A tryptophan on one of the target's strands, with a tyrosine close by, marks one side of this site on CutA, an archaeal divalent-cation tolerance protein. The other side is formed by two helices and the loops that adjoin them. The binder is an 85-residue minibinder that lays its second and third helices across this surface. Every structure and every effect on binding described here is a computer prediction, not a measurement.

Target sequence: MKPLLIYITASTKQEAEQISEILIKKKLASCVNILPEIQSHYIWNGKLQKEKEVLMLVKTFDAKYKQVESTIKKIHSYETPCIVAIPIIKGNEAYLRWSKQCM

Starting binder: GIIAVVLEVIRLIIQLIEAAAKSDDEDLKIYAKLLVYRGEDLTRRFREARAAGDQEQLDNLEGLLHRAALDMQAGLEKIERANNQ

The two are predicted to dock like this:
């Protein structure tokens, strides 16, 4: 299994916390970091949007990605949520063993 | 304008709460709750920006409210379809 960091944005802190708790309880992630306020700039409907969002960094493994994505998509308040995986190519082996044991 | 979309978001909050109350699907209840949180956050920010006379923020919020209303309407239709089965 290869470790992944999943980058996810949410509309509110409550949303991020709810998603985080579900992922941890289902053993789909070993840890979720929540950055409670980020500013996101993007074009929507031809106009620049400056959105206040919450960032989630989900520590998991490639074997869990499909379940993570499907779990989030069932409840996320965005119709098309940002859910992207970044491979962890190297890490502290003791940390990664602990992470794997959590799932 | 922004007033019309704020009123639409408020209407959708009420409808989502009602639709969730009828659902026996726990995931759909959570989904409705998270949509409501999003709508409530934006309407609070609208009231704050309006009270402060912050026109730049009001212009920005109009786009965010429109996008949220579209997502909330889609979510409501999904929940209502599930409730009617």
């Amino acid at each position: 299994m290869k470790p992944l960091l999943i980058y996810i944005t949410a509309s509110t802190k409550q949303e991020a916390e709810q998603i985080s708790e579900i992922l941890i309880k289902k053993k789909l992630a070993s840890c979720v970091n929540i950055l409670p306020e980020i500013q996101s700039h993007y074009i929507w409907n031809g106009k620049l949007q400056k959105e206040k969002e919450v960032l989630m960094l989900v520590k998991t493994f490639d074997a869990k990605y499909k379940q993570v994505e499907s779990t989030i998509k069932k409840i996320h308040s965005y119709e098309t949520p940002c859910i992207v995986a970044i491979p962890i190519i190297k890490g502290n082996e003791a940390y990664l063993r602990w992470s794997k044991q959590c799932m | 304008g922004i007033i019309a979309v704020v009123l639409e978001v408020i209407r959708l909050i009420i409808q989502l709460i009602e639709a969730a109350a009828k659902s026996d699907d726990e995931d759909l209840k959570i989904y409705a709750k998270l949509l409501v949180y999003r709508g409530e956050d934006l309407t609070r920010r609208f009231r704050e920006a309006r009270a402060a006379g912050d026109q730049e923020q009001l212009d920005n919020l109009e786009g965010l409210l429109h996008r949220a209303a579209l997502d909330m309407q889609a979510g409501l239709e999904k929940i209502e379809r599930a409730n009617n089965q």

At the start, binder helix 2 runs past target residues S11 to Q18 and I75 to Y78. Helix 3 covers the target's Y42, W44 and Q49 to E51, and reaches E79. Each candidate edits the running best, initially this starting design, and is compared with it.

The first candidate, N60H, is far less likely to bind, by the model. On helix 3, N60 lies against target K50 and hydrogen-bonds to its backbone. Histidine only grazes Q49 and K50, and binder L64 also loses touch with Q49. The ring probably fits this strand less well than the small amide does.

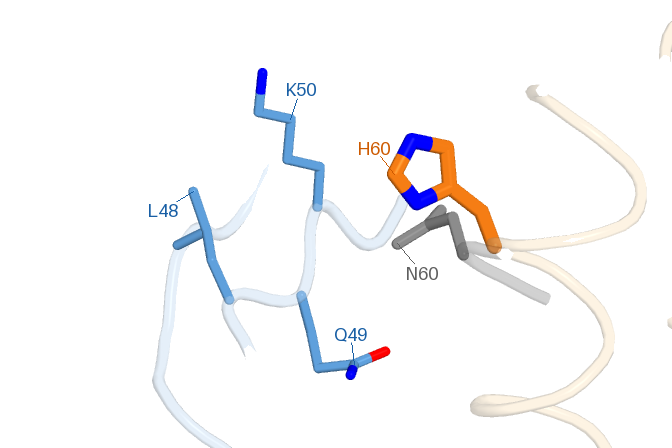
N60H beside target L48, Q49 and K50, with the old side chain in gray, the new one in orange and target residues in blue. These views use one predicted model apiece and draw its polar contacts as dashes; a bond that most other predictions lack is treated as absent in the text.

With L34N/Y37L, both on helix 2, the model finds binding more likely. L34 rests on target E15, Q18 and I75, while asparagine keeps the E15 contact and adds a hydrogen bond to the I75 backbone. Leucine at 37 meets target Q14 as tyrosine did. Binder K33 loses its bond to Q18, and binder D41 leaves T12. An amide plausibly suits the backbone at the end of a target helix, but the credit belongs to the pair, which becomes the running best.

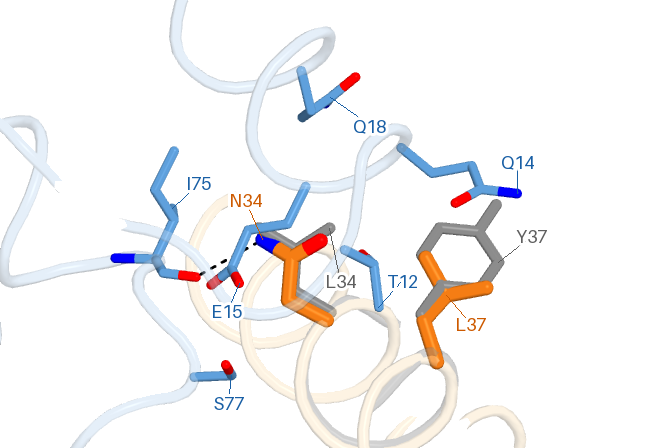
L34N/Y37L with target Q14, E15, Q18 and I75.

E56G/L64F, on helix 3, lowers the predicted likelihood of binding. Glycine gives up the faint contact of E56 with target K50. Phenylalanine spreads over target Q49, K50 and E51, but the backbone hydrogen bond between position 64 and Q49 goes. Binder N60 also leaves K50, and binder L70 leaves W44. Either a bulky ring or a helix loosened by glycine could be responsible.

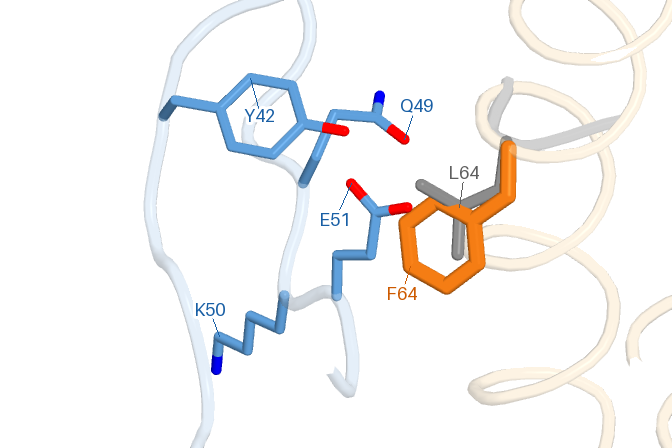
L64F against target Y42, Q49, K50 and E51.

N60H comes up again, now on the L34N/Y37L background, and is less likely to bind, by the model. This time histidine stays against target K50, though still without the backbone hydrogen bond, and binder L37 slips off Q14. Asparagine is preferred in both settings and stays.

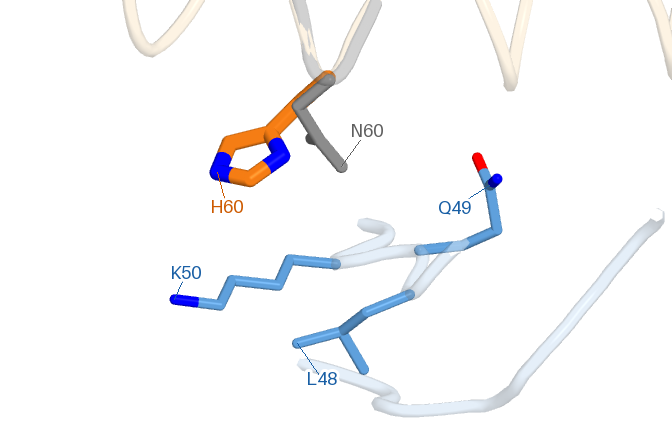
N60H near target L48, Q49 and K50.

The model rates R38M as less likely to bind. In helix 2, R38 sits among target S11, S77 and Y78 and hydrogen-bonds to the S77 backbone. Methionine touches the same residues but has no donor to offer, which suggests that the polar tip of arginine matters here. Binder D71 also loses its side-on contact with target E79.

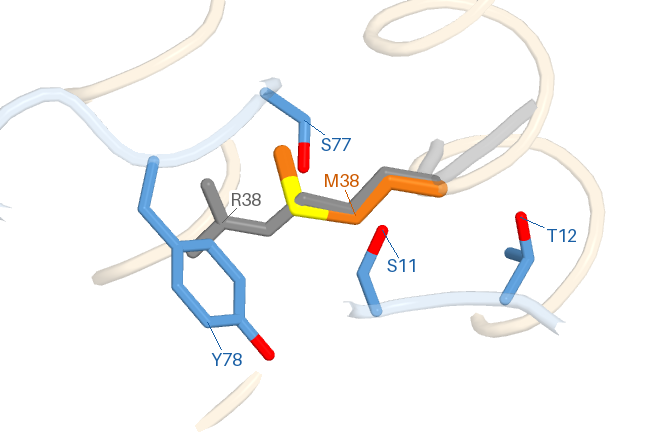
R38M among target S11, T12, S77 and Y78.

For N34L/L64G, the predicted chance of binding is about unchanged. Leucine at 34 trades the bond to the target I75 backbone for its earlier contacts with Q18 and I75, and binder K33 bonds to Q18 again. Glycine at 64 only brushes target Y42, Q49 and E51. The effects may offset each other, so this candidate does not settle the value of N34. The running best stays as it is.

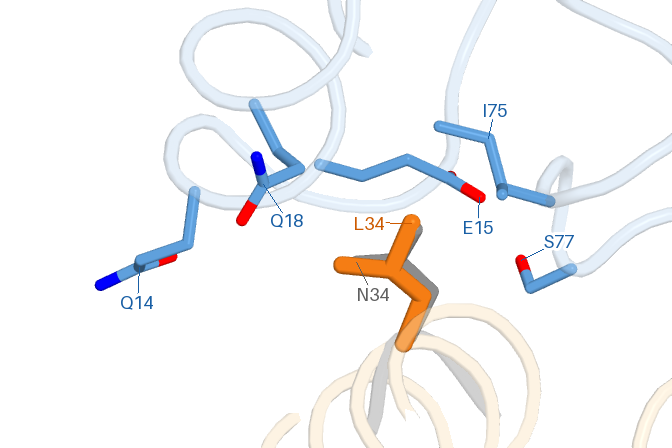
N34L with target E15, Q18 and I75.

R45H leaves the binder about as likely to bind, by the model. R45, on helix 2, has only a glancing contact with target K52, and histidine holds no lasting contact at all. This position appears to contribute little, and the edit is not kept.

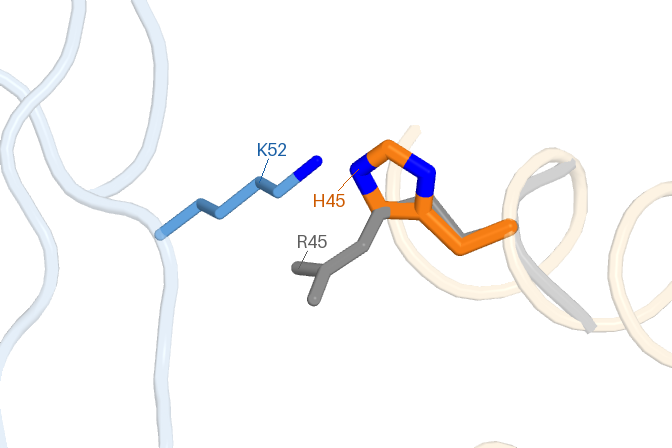
R45H near target K52.

D59E makes no real difference to the predicted odds of binding. Aspartate and the longer glutamate both just graze target K47 from helix 3, so the extra reach yields no salt bridge. D59 remains.

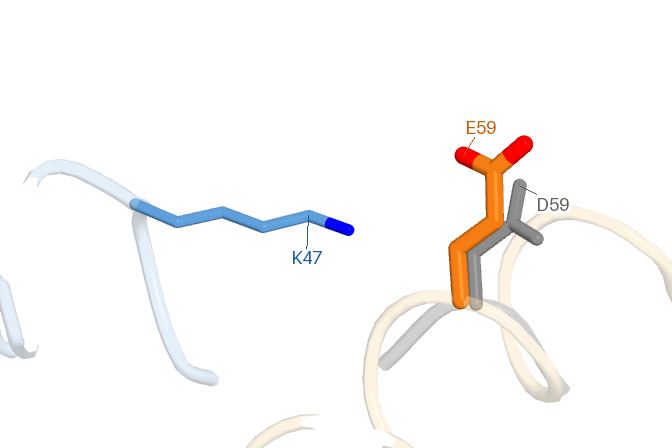
D59E near target K47.

N34D makes binding far less likely in the model. Aspartate has nearly the shape of asparagine, but it cannot donate a hydrogen bond to the target I75 backbone, and it puts a negative charge beside target E15. Since leucine also lacks a donor and is tolerated in N34L/L64G, charge repulsion is the likelier cause.

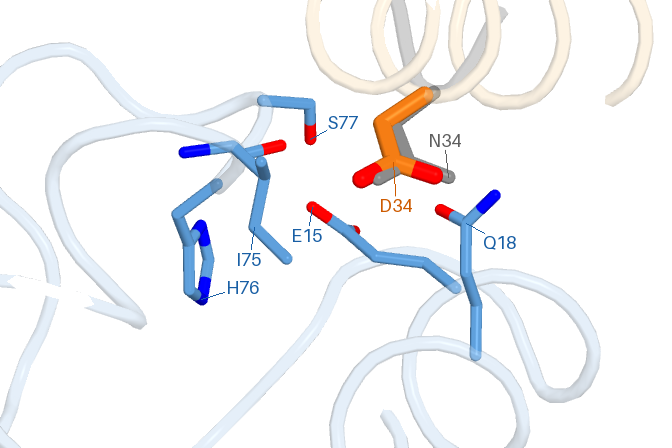
N34D among target E15, Q18, I75 and S77.

With G63D, binding is predicted to be about as likely as before. Glycine on helix 3 scarcely reaches target W44 and Q49, whereas aspartate forms a salt bridge with K47 and a hydrogen bond to Q49. Binder E56 also pairs with target K50. However, binder H66 and L70 come away from W44, and L37 from Q14. The exposed polar gains may merely balance the lost packing, and the edit is dropped.

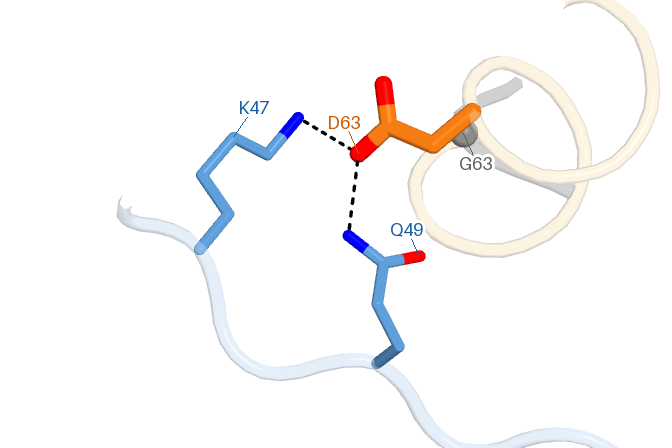
G63D with target K47 and Q49.

The Y31K candidate is more likely to bind, by the model. On helix 2, tyrosine lies against target I75 and H76. Lysine keeps the I75 contact and hydrogen-bonds to the backbone of K73 and H76. Binder D27 settles onto K74 and I75, although binder D71 loses its bond to the E79 backbone. The end of a helix exposes carbonyl oxygens, which probably makes this a good place for a positive, flexible donor. Y31K joins L34N/Y37L in the running best.

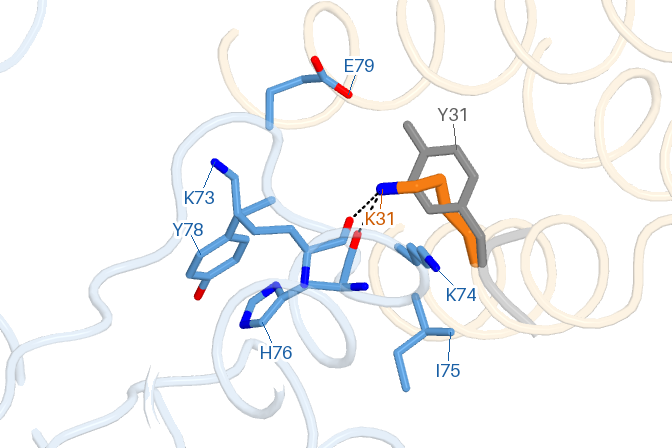
Y31K with target K73, K74, I75 and H76.

G75H reduces the modelled chance of binding. The binder's G75, on helix 3, is only just in touch with target E79, and histidine finds no stable partner. Binder K31 swaps its bonds to the K73 and H76 backbone for a salt bridge with E79, while binder K78 loses its own bridge to that glutamate. The cost seems to be indirect, arising from rearranged neighbours.

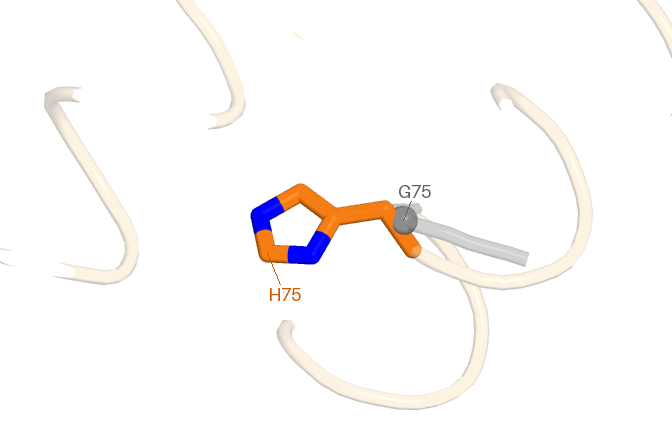
G75H, with no target residue close enough to be drawn.

The model judges K31W/L64R far less likely to bind. It cannot place this binder on the target with confidence, so there are no new contacts to interpret. Tryptophan removes the lysine that bonds to the target K73 and H76 backbone, and arginine replaces the leucine resting on target E51. Both are large side chains, but the blame cannot be divided between them.

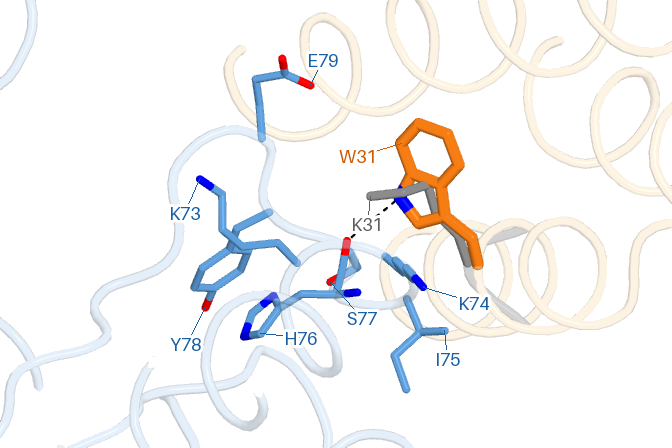
K31W with the target stretch from K73 to E79.

L35R is less likely to bind, according to the model. L35 rests on target S77 from helix 2. Arginine keeps that contact and adds a hydrogen bond to the S77 backbone and a salt bridge with E79, but binder R38 loses its own bond to S77. The two arginines may be competing for the same stretch of backbone, so that an attractive new contact displaces a useful old one.

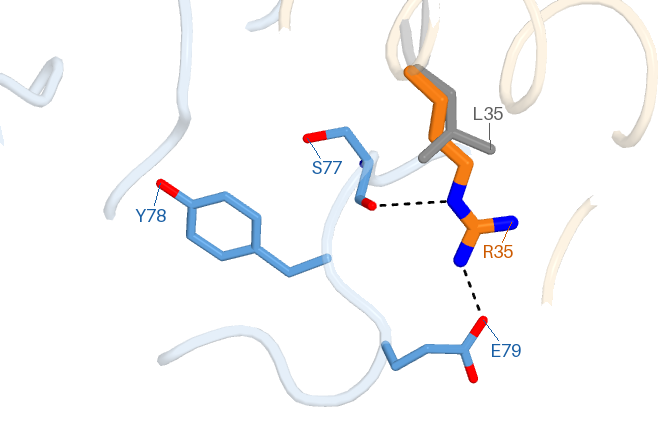
L35R with target S77, Y78 and E79.

G63V barely shifts the predicted likelihood of binding. Valine fills the space next to target W44 and Q49, but binder H66 and L70 leave W44, just as they do with aspartate. A side chain at 63 seems to exchange one set of contacts for another, and glycine stays.

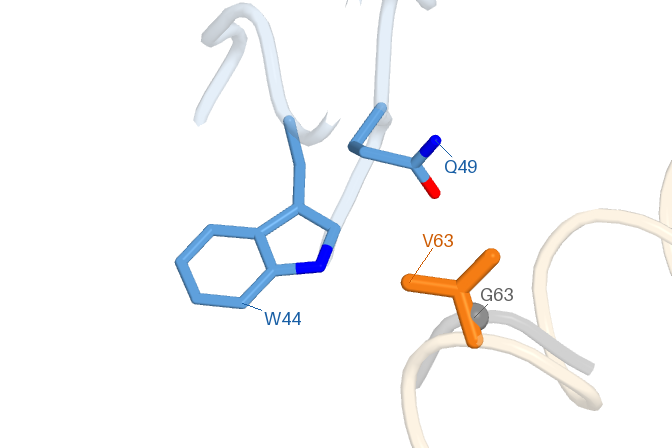
G63V against target W44 and Q49.

D27K/I30R, on helix 2, is far less likely to bind, by the model. Lysine at 27 still lies against target K74 and I75, but now brings a positive charge close to target K26. Arginine at 30 keeps the isoleucine's contacts with target Q18 and I75 and extends to I22. Repulsion near the target's lysines and a charge on a partly hydrophobic patch are both plausible causes, and neither edit is tested alone.

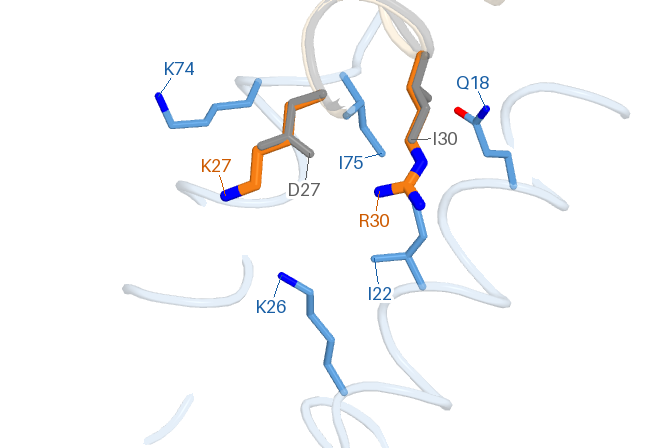
D27K/I30R with target Q18, I22, K26, K74 and I75.

After R38S, the model considers binding less likely. Serine hydrogen-bonds to target S11 but is too short to reach Y78 or the S77 backbone. Taken with R38M, this suggests that the position needs both length and a hydrogen-bond donor, which arginine supplies together.

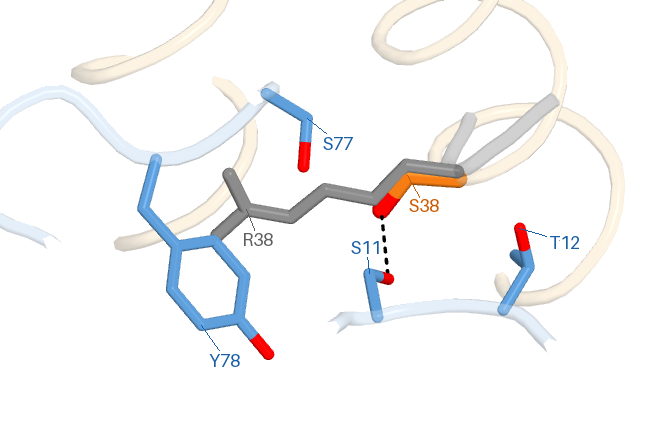
R38S among target S11, T12, S77 and Y78.

D71H also comes out less likely to bind in the model. From helix 3, histidine touches target Y78 and E79 just as aspartate does. Binder K31 loses its bond to the K73 backbone, but the contacts give no clear explanation for the decline.

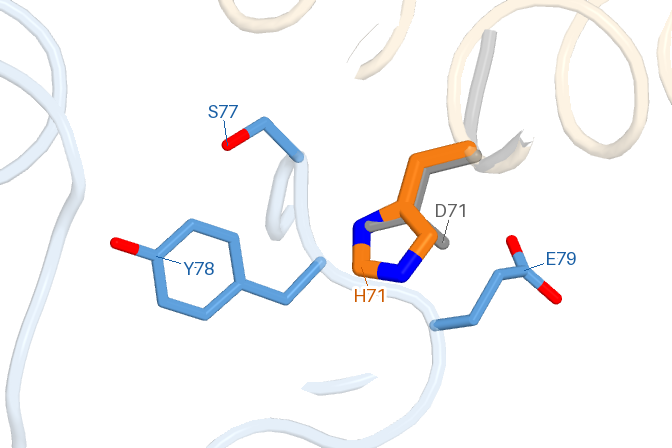
D71H with target S77, Y78 and E79.

L64N raises the predicted likelihood of binding. Asparagine rests on target E51 as leucine does, and binder D41 regains T12, while binder K31 and N60 lose their bonds to the backbone of K73 and K50, respectively. A small amide may suit this polar strand better than leucine, though the contacts do not account for the gain. The edit is carried into the running best.

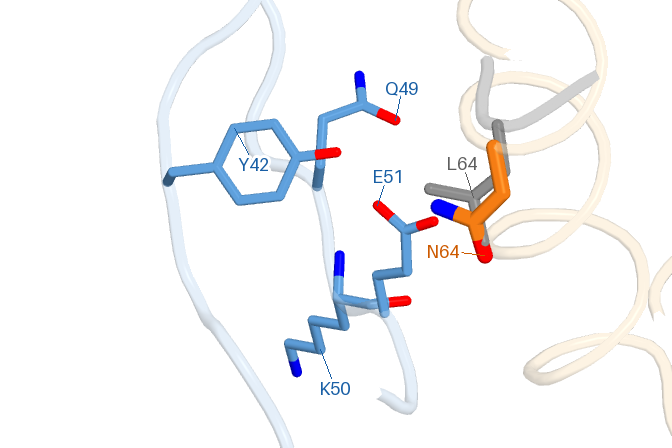
L64N with target Y42, Q49, K50 and E51.

The best design overall combines Y31K, L34N, Y37L and L64N. By the model it is far more likely to bind than the starting design, and its interface is predicted with confidence.

Final binder: GIIAVVLEVIRLIIQLIEAAAKSDDEDLKIKAKNLVLRGEDLTRRFREARAAGDQEQLDNLEGNLHRAALDMQAGLEKIERANNQ

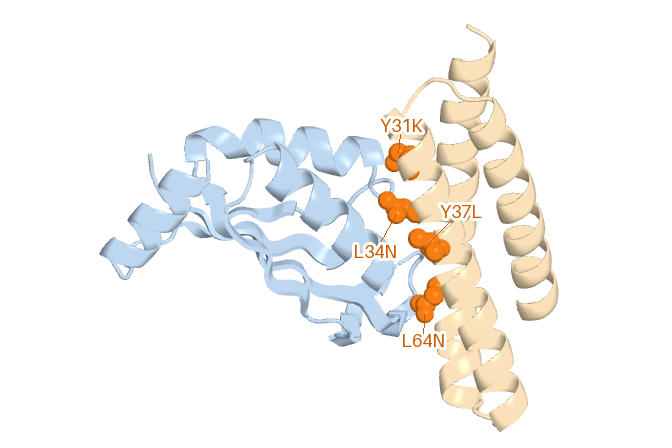
The whole final complex, with the target in pale blue, the binder in pale orange and the side chains that differ from the start as orange spheres.

On binder helix 2, the predictions favor hydrogen-bond donors aimed at the backbone of target I75, H76 and S77. Lysine at 31 and arginine at 38 have the clearest support. Asparagine at 34 fits the same pattern, though its gain comes together with leucine at 37, which rests on target Q14. Around these, the predictions favor keeping D27 near target K74, I30 on Q18 and I75, and L35 on S77.

On helix 3, they favor small amides at 60 and 64, facing target K50 and E51, and aspartate at 71 beside Y78 and E79. Binder H66, R67 and L70 cover target W44, with R67 also bonding to Y42 and pairing with E51, and binder K78 pairs with target E79. These four positions are never edited, so their worth is inferred from structure alone. The substitutions tried at 45, 59 and 63 make little difference.

The predictions disfavor a negative charge at 34 beside target E15, a pair of positive charges at 27 and 30, a second arginine at 35, and histidine at 60, 71 or 75. Large side chains at 64 appear only in losing pairs of edits and deserve caution. Added contacts are favored only so far as they spare existing ones, since a new salt bridge on this surface repeatedly comes at a neighbour's expense.